# Nanobody loops against an Mth938-like protein

The target was the Mth938-like domain-containing protein from Methylophaga.

Target sequence: MKLSEEAVFEFNQIHSYDEQSVTVRQKNTQILKSYDLGFVLTPNQIIENIDVTNIQNLSADTLSALKALAPEVIIFATEAGLSFPLINMAKYFNEQGIGTEFMTLSSACHTYNLLLAEERSVVLLISP

Starting nanobody sequence: QVQLQESGGGLVQAGGSLRLSCTYSGQTSLITRVGWFRQAPGKERETVATIDIDDGSTQYADAVKGRFTISRDNAKDTVYLEMNSLKPEDTAVYYCASRTPARRLREPSNWGQGTQVTVSS

The two are predicted to dock like this:
């Protein structure tokens, strides 16, 4: 899994995960740090002060913050099945030109790293 | 939504020094990385140096390592390029550019208008 030789370290990468945490290889420093579930990861930021506990009812402030990141795609790591609230949230982002994907934590972590390797902008929202 | 303005270019003799400045304004909280790029006549634009706005981590092109230093002053929303031991090969228009969160990770989203640096023998 490789971005480019010179910039392999420039972005936050997922190193590993388990049922309770995700270990991030931090941009630039390459320091490994584990984060309890319930945060947002981007190639440039790790956002812990954000309430993502119930993705079927994210606050307006949370939705606005995600929109401001302007990614190509937001991946929601969740065990929740499709529901009208999730479909409506997806529509909200899709109308802004932002793709949305819902998948398990394991699939989300792998997809994040794949998109990162393609140098595509991705936001990963990890619900606890 | 981010504006960048370069200054500090000019004419200098080989071996001399110049300091370029790039001041940015607008939605500056979105900026993740700022860089200096240059384009000589008849050549493609190339990266000179970049700096991560959050942690100050830098990258340099091989041709300028040891001679150029990129730095930041977050209080002034300004990035500098200190150019020492200048060579005629450094003659180019120098551009400042910023990255914000965008669809492609490495592509700068905003560019300055450029400042000419001319190094004479």
């Amino acid at each position: 899994m490789k971005l480019s030789e010179e910039a392999v370290f420039e972005f936050n990468q997922i190193h590993s995960y388990d049922e309770q945490s995700v270990t991030v290889r931090q941009k630039n420093t390459q320091i490994l740090k584990s984060y309890d579930l319930g945060f947002v990861l981007t190639p440039n930021q790790i956002i812990e002060n954000i309430d993502v506990t119930n993705i079927q009812n994210l606050s307006a402030d949370t939705l606005s913050a995600l929109k401001a990141l302007a990614p190509e795609v937001i991946i929601f790591a969740t065990e929740a099945g499709l529901s009208f609230p999730l479909i409506n949230m997806a529509k909200y982002f899709n109308e802004q030109g932002i793709g949305t994907e819902f998948m398990t934590l394991s699939s989300a972590c792998h997809t994040y790293n794949l998109l990162l390797a393609e140098e595509r902008s991705v936001v990963l929202l990890i619900s606890p | 939504q981010v504006q960048l303005q370069e200054s500090g270019g000019g004419l200098v003799q080989a071996g001399g020094s110049l300091r370029l400045s790039c001041t940015y304004s607008g939605q500056t909280s979105l900026i993740t990385r700022v860089g200096w790029f240059r384009q000589a006549p008849g050549k493609e634009r190339e990266t000179v140096a970049t700096i991560d706005i959050d942690d100050g981590s830098t990258q340099y092109a091989d041709a300028v390592k040891g001679r150029f230093t990129i730095s930041r002053d977050n209080a002034k929303d300004t990035v500098y390029l200190e150019m020492n031991s200048l060579k005629p090969e450094d003659t180019a228009v120098y551009y400042c550019a910023s990255r914000t969160p965008a669809r492609r990770l490495r592509e700068p989203s905003n560019w300055g208008q450029g400042t000419q640096v001319t190094v004479s023998s």

Every structure and every verdict on binding here came from a prediction, not a measurement.

## Side chains of CDR2 and CDR3

The first mutant, D55->Y, put an aromatic ring in place of an acid in the nanobody's CDR2. The starting design had no reliable pose on the target, so D55 had no known partners. The predicted effect on binding was unfavorable. The mutant could not be placed reliably either, and the starting design remained the current lead.

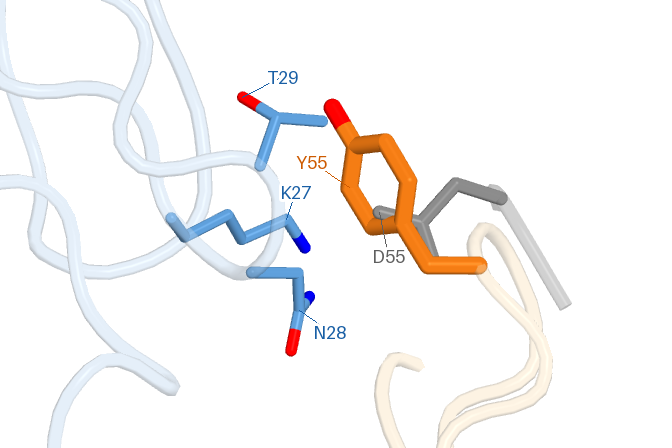
D55->Y is shown with target K27, N28 and T29, with the old side chain in gray, the new one in orange and target residues in blue. Dashes in these pictures mark polar contacts in a single prediction; the discussion ignores those that don't recur across predictions.

R103->V traded a long, positive CDR3 side chain, also without assigned contacts, for a short hydrophobic one. This variant was expected to bind less tightly than the current lead. Its placement stayed uncertain, so no contact explained the loss.

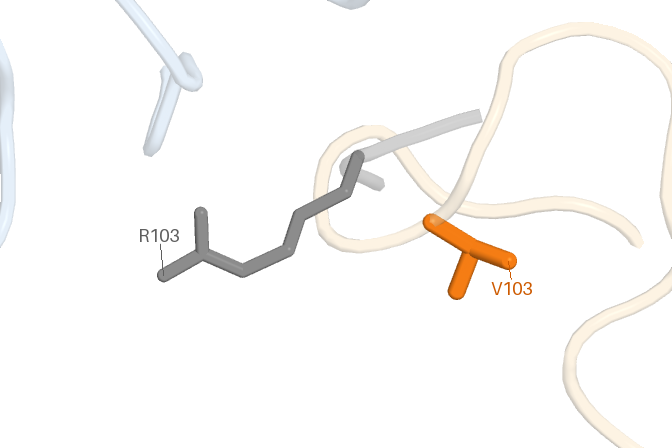
R103->V is shown with the old binder laid onto the new pose and no target residue near enough to draw.

R103->G removed the same side chain altogether. The binder bearing it was modelled as engaging the target less tightly than the current lead, again without a settled pose. Both replacements having lost ground, arginine's charge or length may have been useful here.

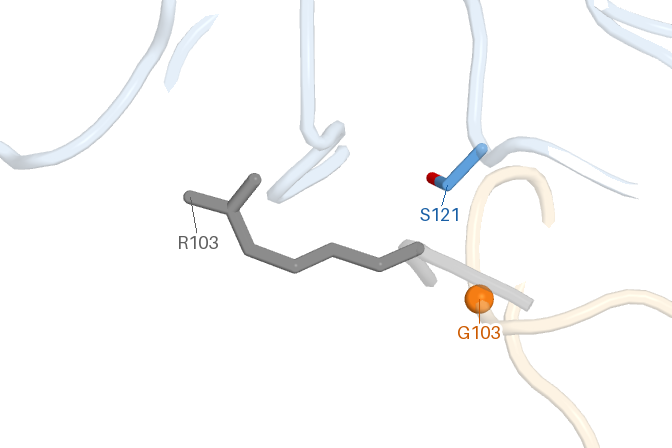
R103->G is shown with target S121, the old binder laid onto the new pose.

L105->V shortened a hydrophobic CDR3 residue whose partners were unknown. Its computed effect on binding was unfavorable. Leucine's extra reach might have mattered, but no trustworthy pose emerged to support that idea.

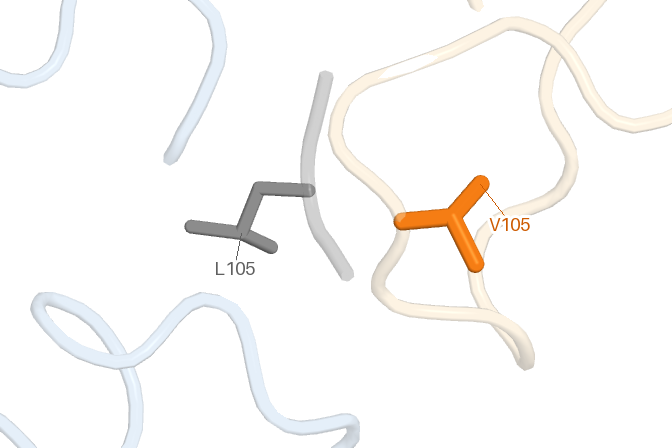
L105->V is shown with the old binder laid onto the new pose and no target residue in drawing range.

R104->Q neutralized the neighboring arginine, whose contacts were equally undefined. Taken alone, the swap was predicted to weaken binding relative to the current lead. The complex remained unresolved, as did the reason.

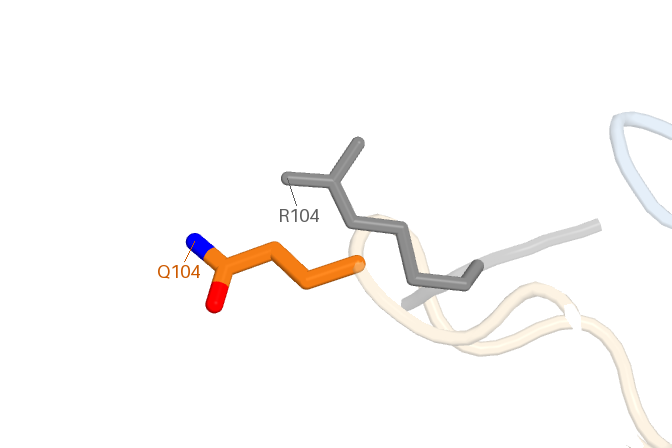
R104->Q is shown with the old binder laid onto the new pose, without any target residue close by.

S57->R/P101->Q added a positive charge to CDR2 and replaced a rigid CDR3 proline with a flexible amide. Neither old residue had established contacts. The double mutant was expected to engage the target less tightly than the current lead. It had no dependable pose, and the two swaps could not be judged separately.

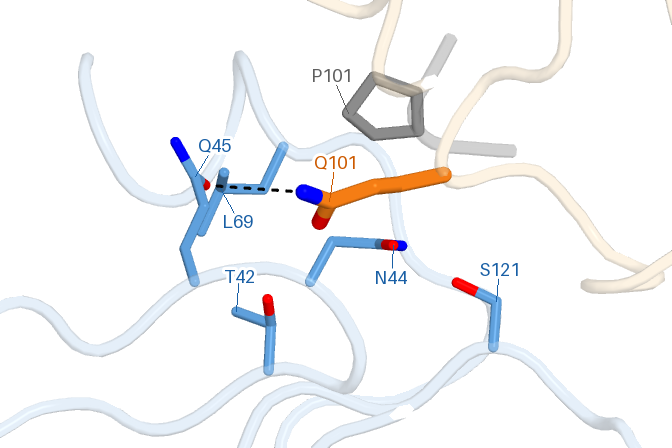
P101->Q is shown with target T42, N44, Q45, L69 and S121.

## CDR1 and its neighboring loops

L30->N exchanged a hydrophobic CDR1 residue with no assigned partners for a small polar amide. The predicted effect on binding was favorable, and this mutant became the current lead. The nanobody now had a credible pose, in which N30 just grazed target A68. A polar residue may have suited a partly exposed site, though so faint a contact hardly explained the gain.

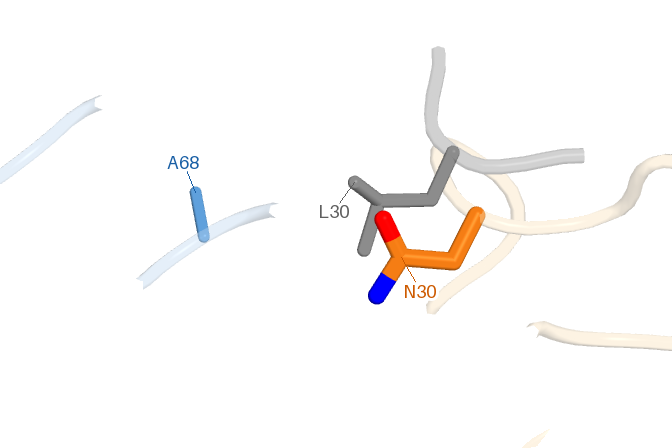
L30->N is shown with target A68.

P101->I/A102->G changed adjacent CDR3 residues. P101 had only brushed target L69 and A70, and A102 had made glancing contact with target S121. Taken together, the swaps were predicted to bind the target more tightly than the current lead, and both were kept.

The pose shifted: I101 rested against target F11, and the G102 backbone hydrogen-bonded to target S121. R103 gained a hydrogen bond to the backbone of target G97 and L105 met target L116, while R106 lost its packing against target E119. A more flexible loop with a larger hydrophobic side chain may have fitted better, but neither swap could be credited alone.

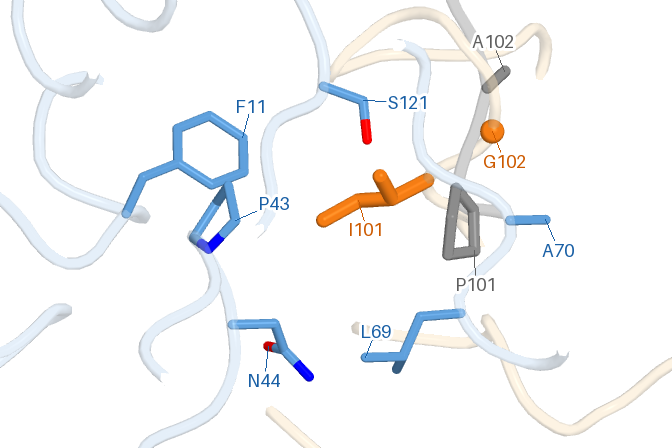
P101->I/A102->G is shown with target F11, P43, N44, L69, A70 and S121.

S29->A/D55->W removed a hydroxyl from CDR1 and put a bulky ring into CDR2. S29 had lightly touched target A68, while D55 had hydrogen-bonded to target N28. The binder bearing both was modelled as engaging the target far less tightly than the current lead, and it no longer docked reliably. Losing the bond to target N28 or forcing in tryptophan were plausible causes, although the alanine could also have contributed.

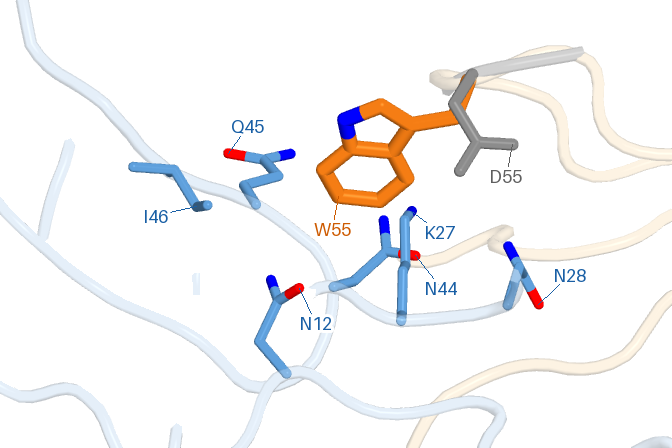
D55->W is shown laid onto the earlier design's pose, with target N12, K27, N28, N44, Q45 and I46.

## Along CDR3

P108->Y replaced a proline late in CDR3 that had no persistent contact with the target. The predicted effect on binding was strongly favorable, making this mutant the current lead.

Y108 made no lasting target contact either, but the interface rearranged. Q59 gained a hydrogen bond to target E10, and I101 moved from target F11 to target L69 and A70. The hydrogen bonds from R33 to target N28 and from G102 to target S121 disappeared. The benefit was presumably indirect, perhaps through the shape of the loop, since the contacts did not account for its size.

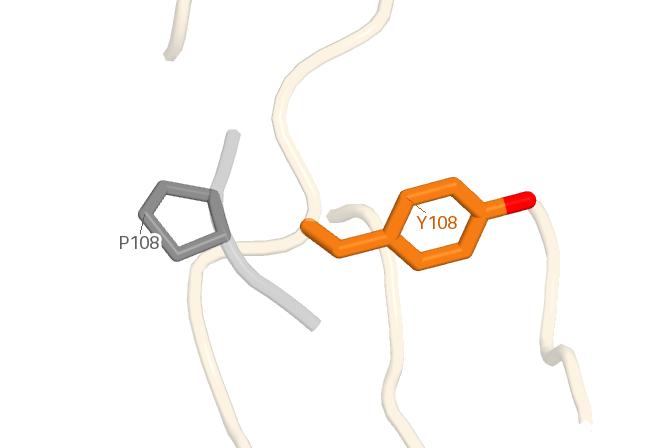
P108->Y is shown with no target residue close enough to draw.

R106->Q removed the charge from a CDR3 residue that had lain against target A7, F11 and E119 and formed salt bridges with target E10 and E119. This variant was expected to bind far less tightly than the current lead, and its pose became uncertain. Glutamine is shorter and cannot form salt bridges, so it probably failed to hold these acidic target residues.

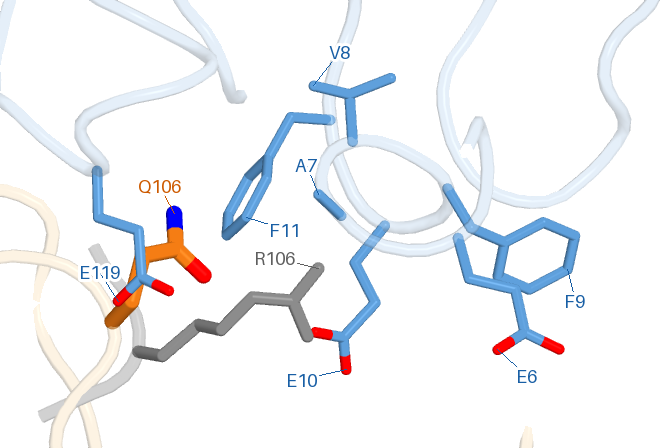
R106->Q is shown laid onto the earlier design's pose, with target residues including A7, E10, F11 and E119.

I101->F introduced an aromatic ring where isoleucine had leaned on target L69 and A70. The binder bearing it was predicted to engage the target more tightly than the current lead, and took its place.

F101 nestled among target T42, P43, L69, P71, S121 and V123. N30 gained a hydrogen bond to the backbone of target A68, and G102 recovered its backbone bond to target S121. The broad ring likely filled this largely nonpolar patch more completely, helping to seat the nearby polar groups.

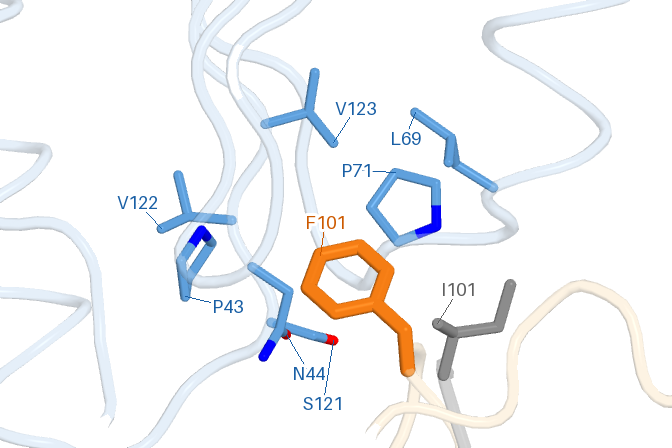
I101->F is shown with target P43, N44, L69, P71, S121, V122 and V123.

F101->K put a flexible, charged chain in place of the ring on that patch. The computed effect on binding was strongly unfavorable. K101 only skimmed target Q45 and L69, and N30 lost its bond to target A68, although R103 gained a backbone-to-backbone hydrogen bond with target S121. Burying a charge among nonpolar groups is costly, which probably kept lysine from taking over the ring's packing.

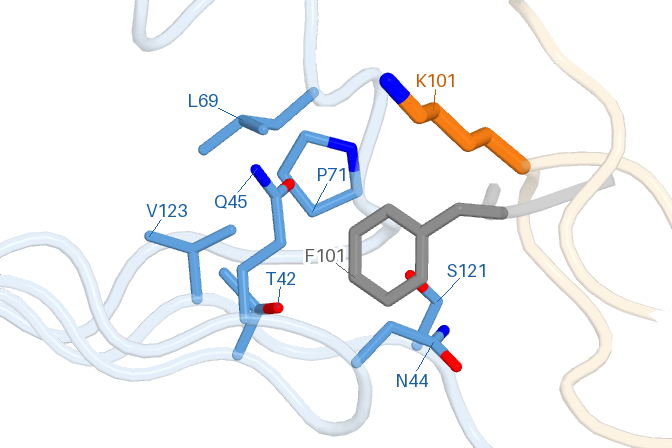
F101->K is shown with target T42, N44, Q45, L69, P71, S121 and V123.

## Polar contacts and the patch beside target S121

D52->H altered a CDR2 acid that had formed a salt bridge with target K27 and a hydrogen bond with target N28. Taken alone, this swap was predicted to leave binding far weaker than in the current lead. No reliable pose remained. Histidine is bulkier and lacks the negative charge, so it likely could not preserve the pairing with the target's lysine.

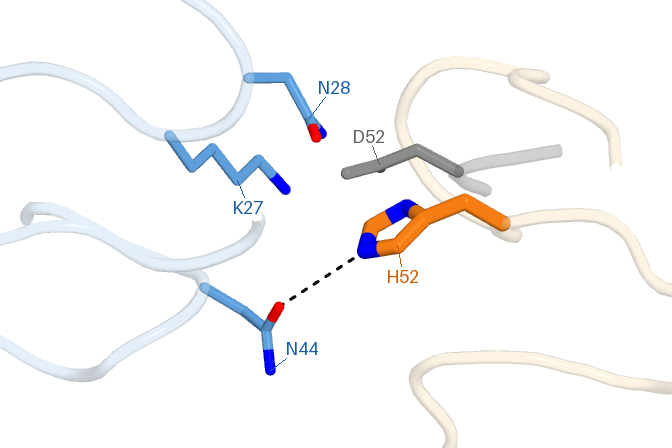
D52->H is shown laid onto the earlier design's pose, with target K27, N28 and N44.

G102->P constrained CDR3 where the glycine backbone had hydrogen-bonded to target S121. The resulting binder was modelled as engaging the target far less tightly than the current lead. P102 kept that bond and added packing against target A70, but F101 lost contact with target T42 and N30 lost its bond to target A68. Proline's restricted backbone may have pulled other residues out of position, outweighing the added contact.

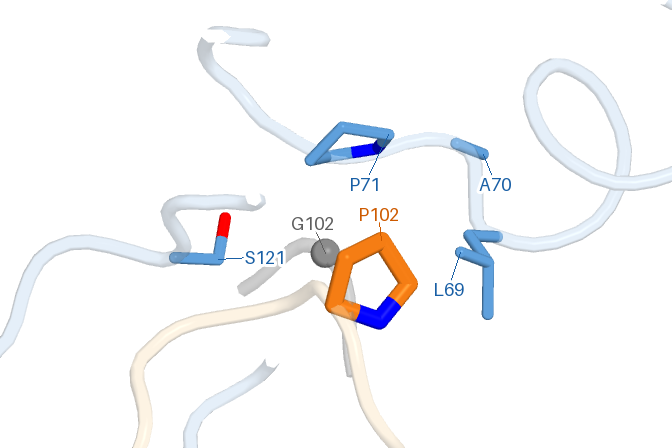
G102->P is shown with target L69, A70, P71 and S121.

R33->Y placed a neutral aromatic residue in CDR1, where arginine had made a salt bridge with target E10. The predicted effect on binding was strongly unfavorable. Y33 still lay against target E10, but without the salt bridge, suggesting that this site depended on complementary charge more than on simple contact.

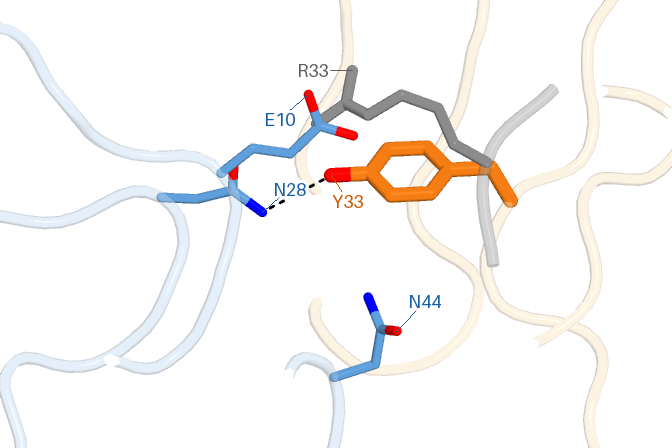
R33->Y is shown with target E10, N28 and N44.

F101->L kept this CDR3 position hydrophobic but removed the ring that had touched target T42, P43, L69, P71, S121 and V123. The variant was expected to bind far less tightly than the current lead.

L101 retained packing only against target T42, P43 and L69, and its backbone bonded to target S121 in place of G102. S29 replaced N30 as the hydrogen-bond partner of target A68. R104 gained a bond to the backbone of target E118 but came close to the like charge of target R120. Hydrophobicity alone apparently did not suffice: leucine covered less of the patch, and the rearrangement may have added repulsion.

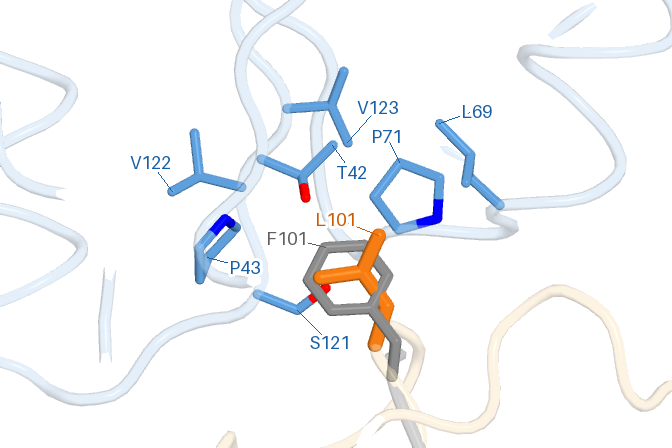
F101->L is shown with target T42, P43, L69, P71, S121, V122 and V123.

## The whole interface

The best design overall carried L30->N/P101->F/A102->G/P108->Y. It had a confidently modelled interface and was predicted to bind far better than the starting nanobody.

Final sequence: QVQLQESGGGLVQAGGSLRLSCTYSGQTSNITRVGWFRQAPGKERETVATIDIDDGSTQYADAVKGRFTISRDNAKDTVYLEMNSLKPEDTAVYYCASRTFGRRLREYSNWGQGTQVTVSS

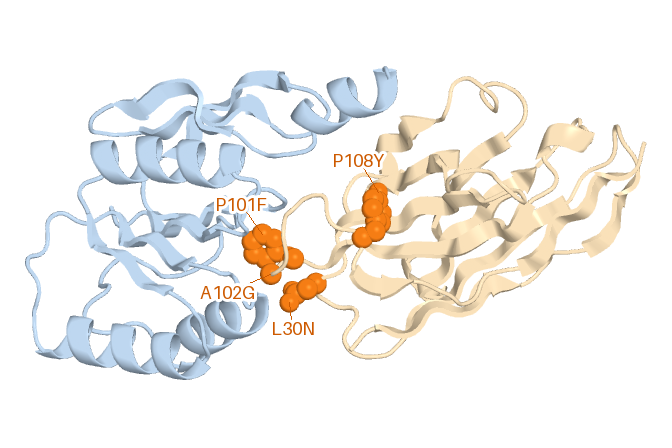
The final complex is shown with the target in pale blue, the binder in pale orange and the side chains that differ from the start as orange spheres.

The predictions favored an aromatic ring at binder position 101, covering the patch around target P43, L69, P71 and V123, with a flexible glycine at 102 bonding to target S121. Nearby, the hydrophobic L105 rested against target F11, P43 and E119 through S121, and made a backbone bond with target E119. A small polar amide at 30 reached the backbone of target A68 and L69. Tyrosine was preferred over proline at 108 despite making no steady target contact.

The predictions also favored matched charges: R33 and R99 against target E10, R106 against target E119, and D52 and D54 against target K27. D52 and D55 added hydrogen bonds to target N28, as did Q59 to target E10. D54, Q59 and R99 were never swapped, so their importance rested on the modelled structure alone.

The changes to avoid, by these predictions, were lysine or a smaller aliphatic residue in place of F101, proline at 102, loss of the charge at 33, 52 or 106, and probably a bulky aromatic residue at 55.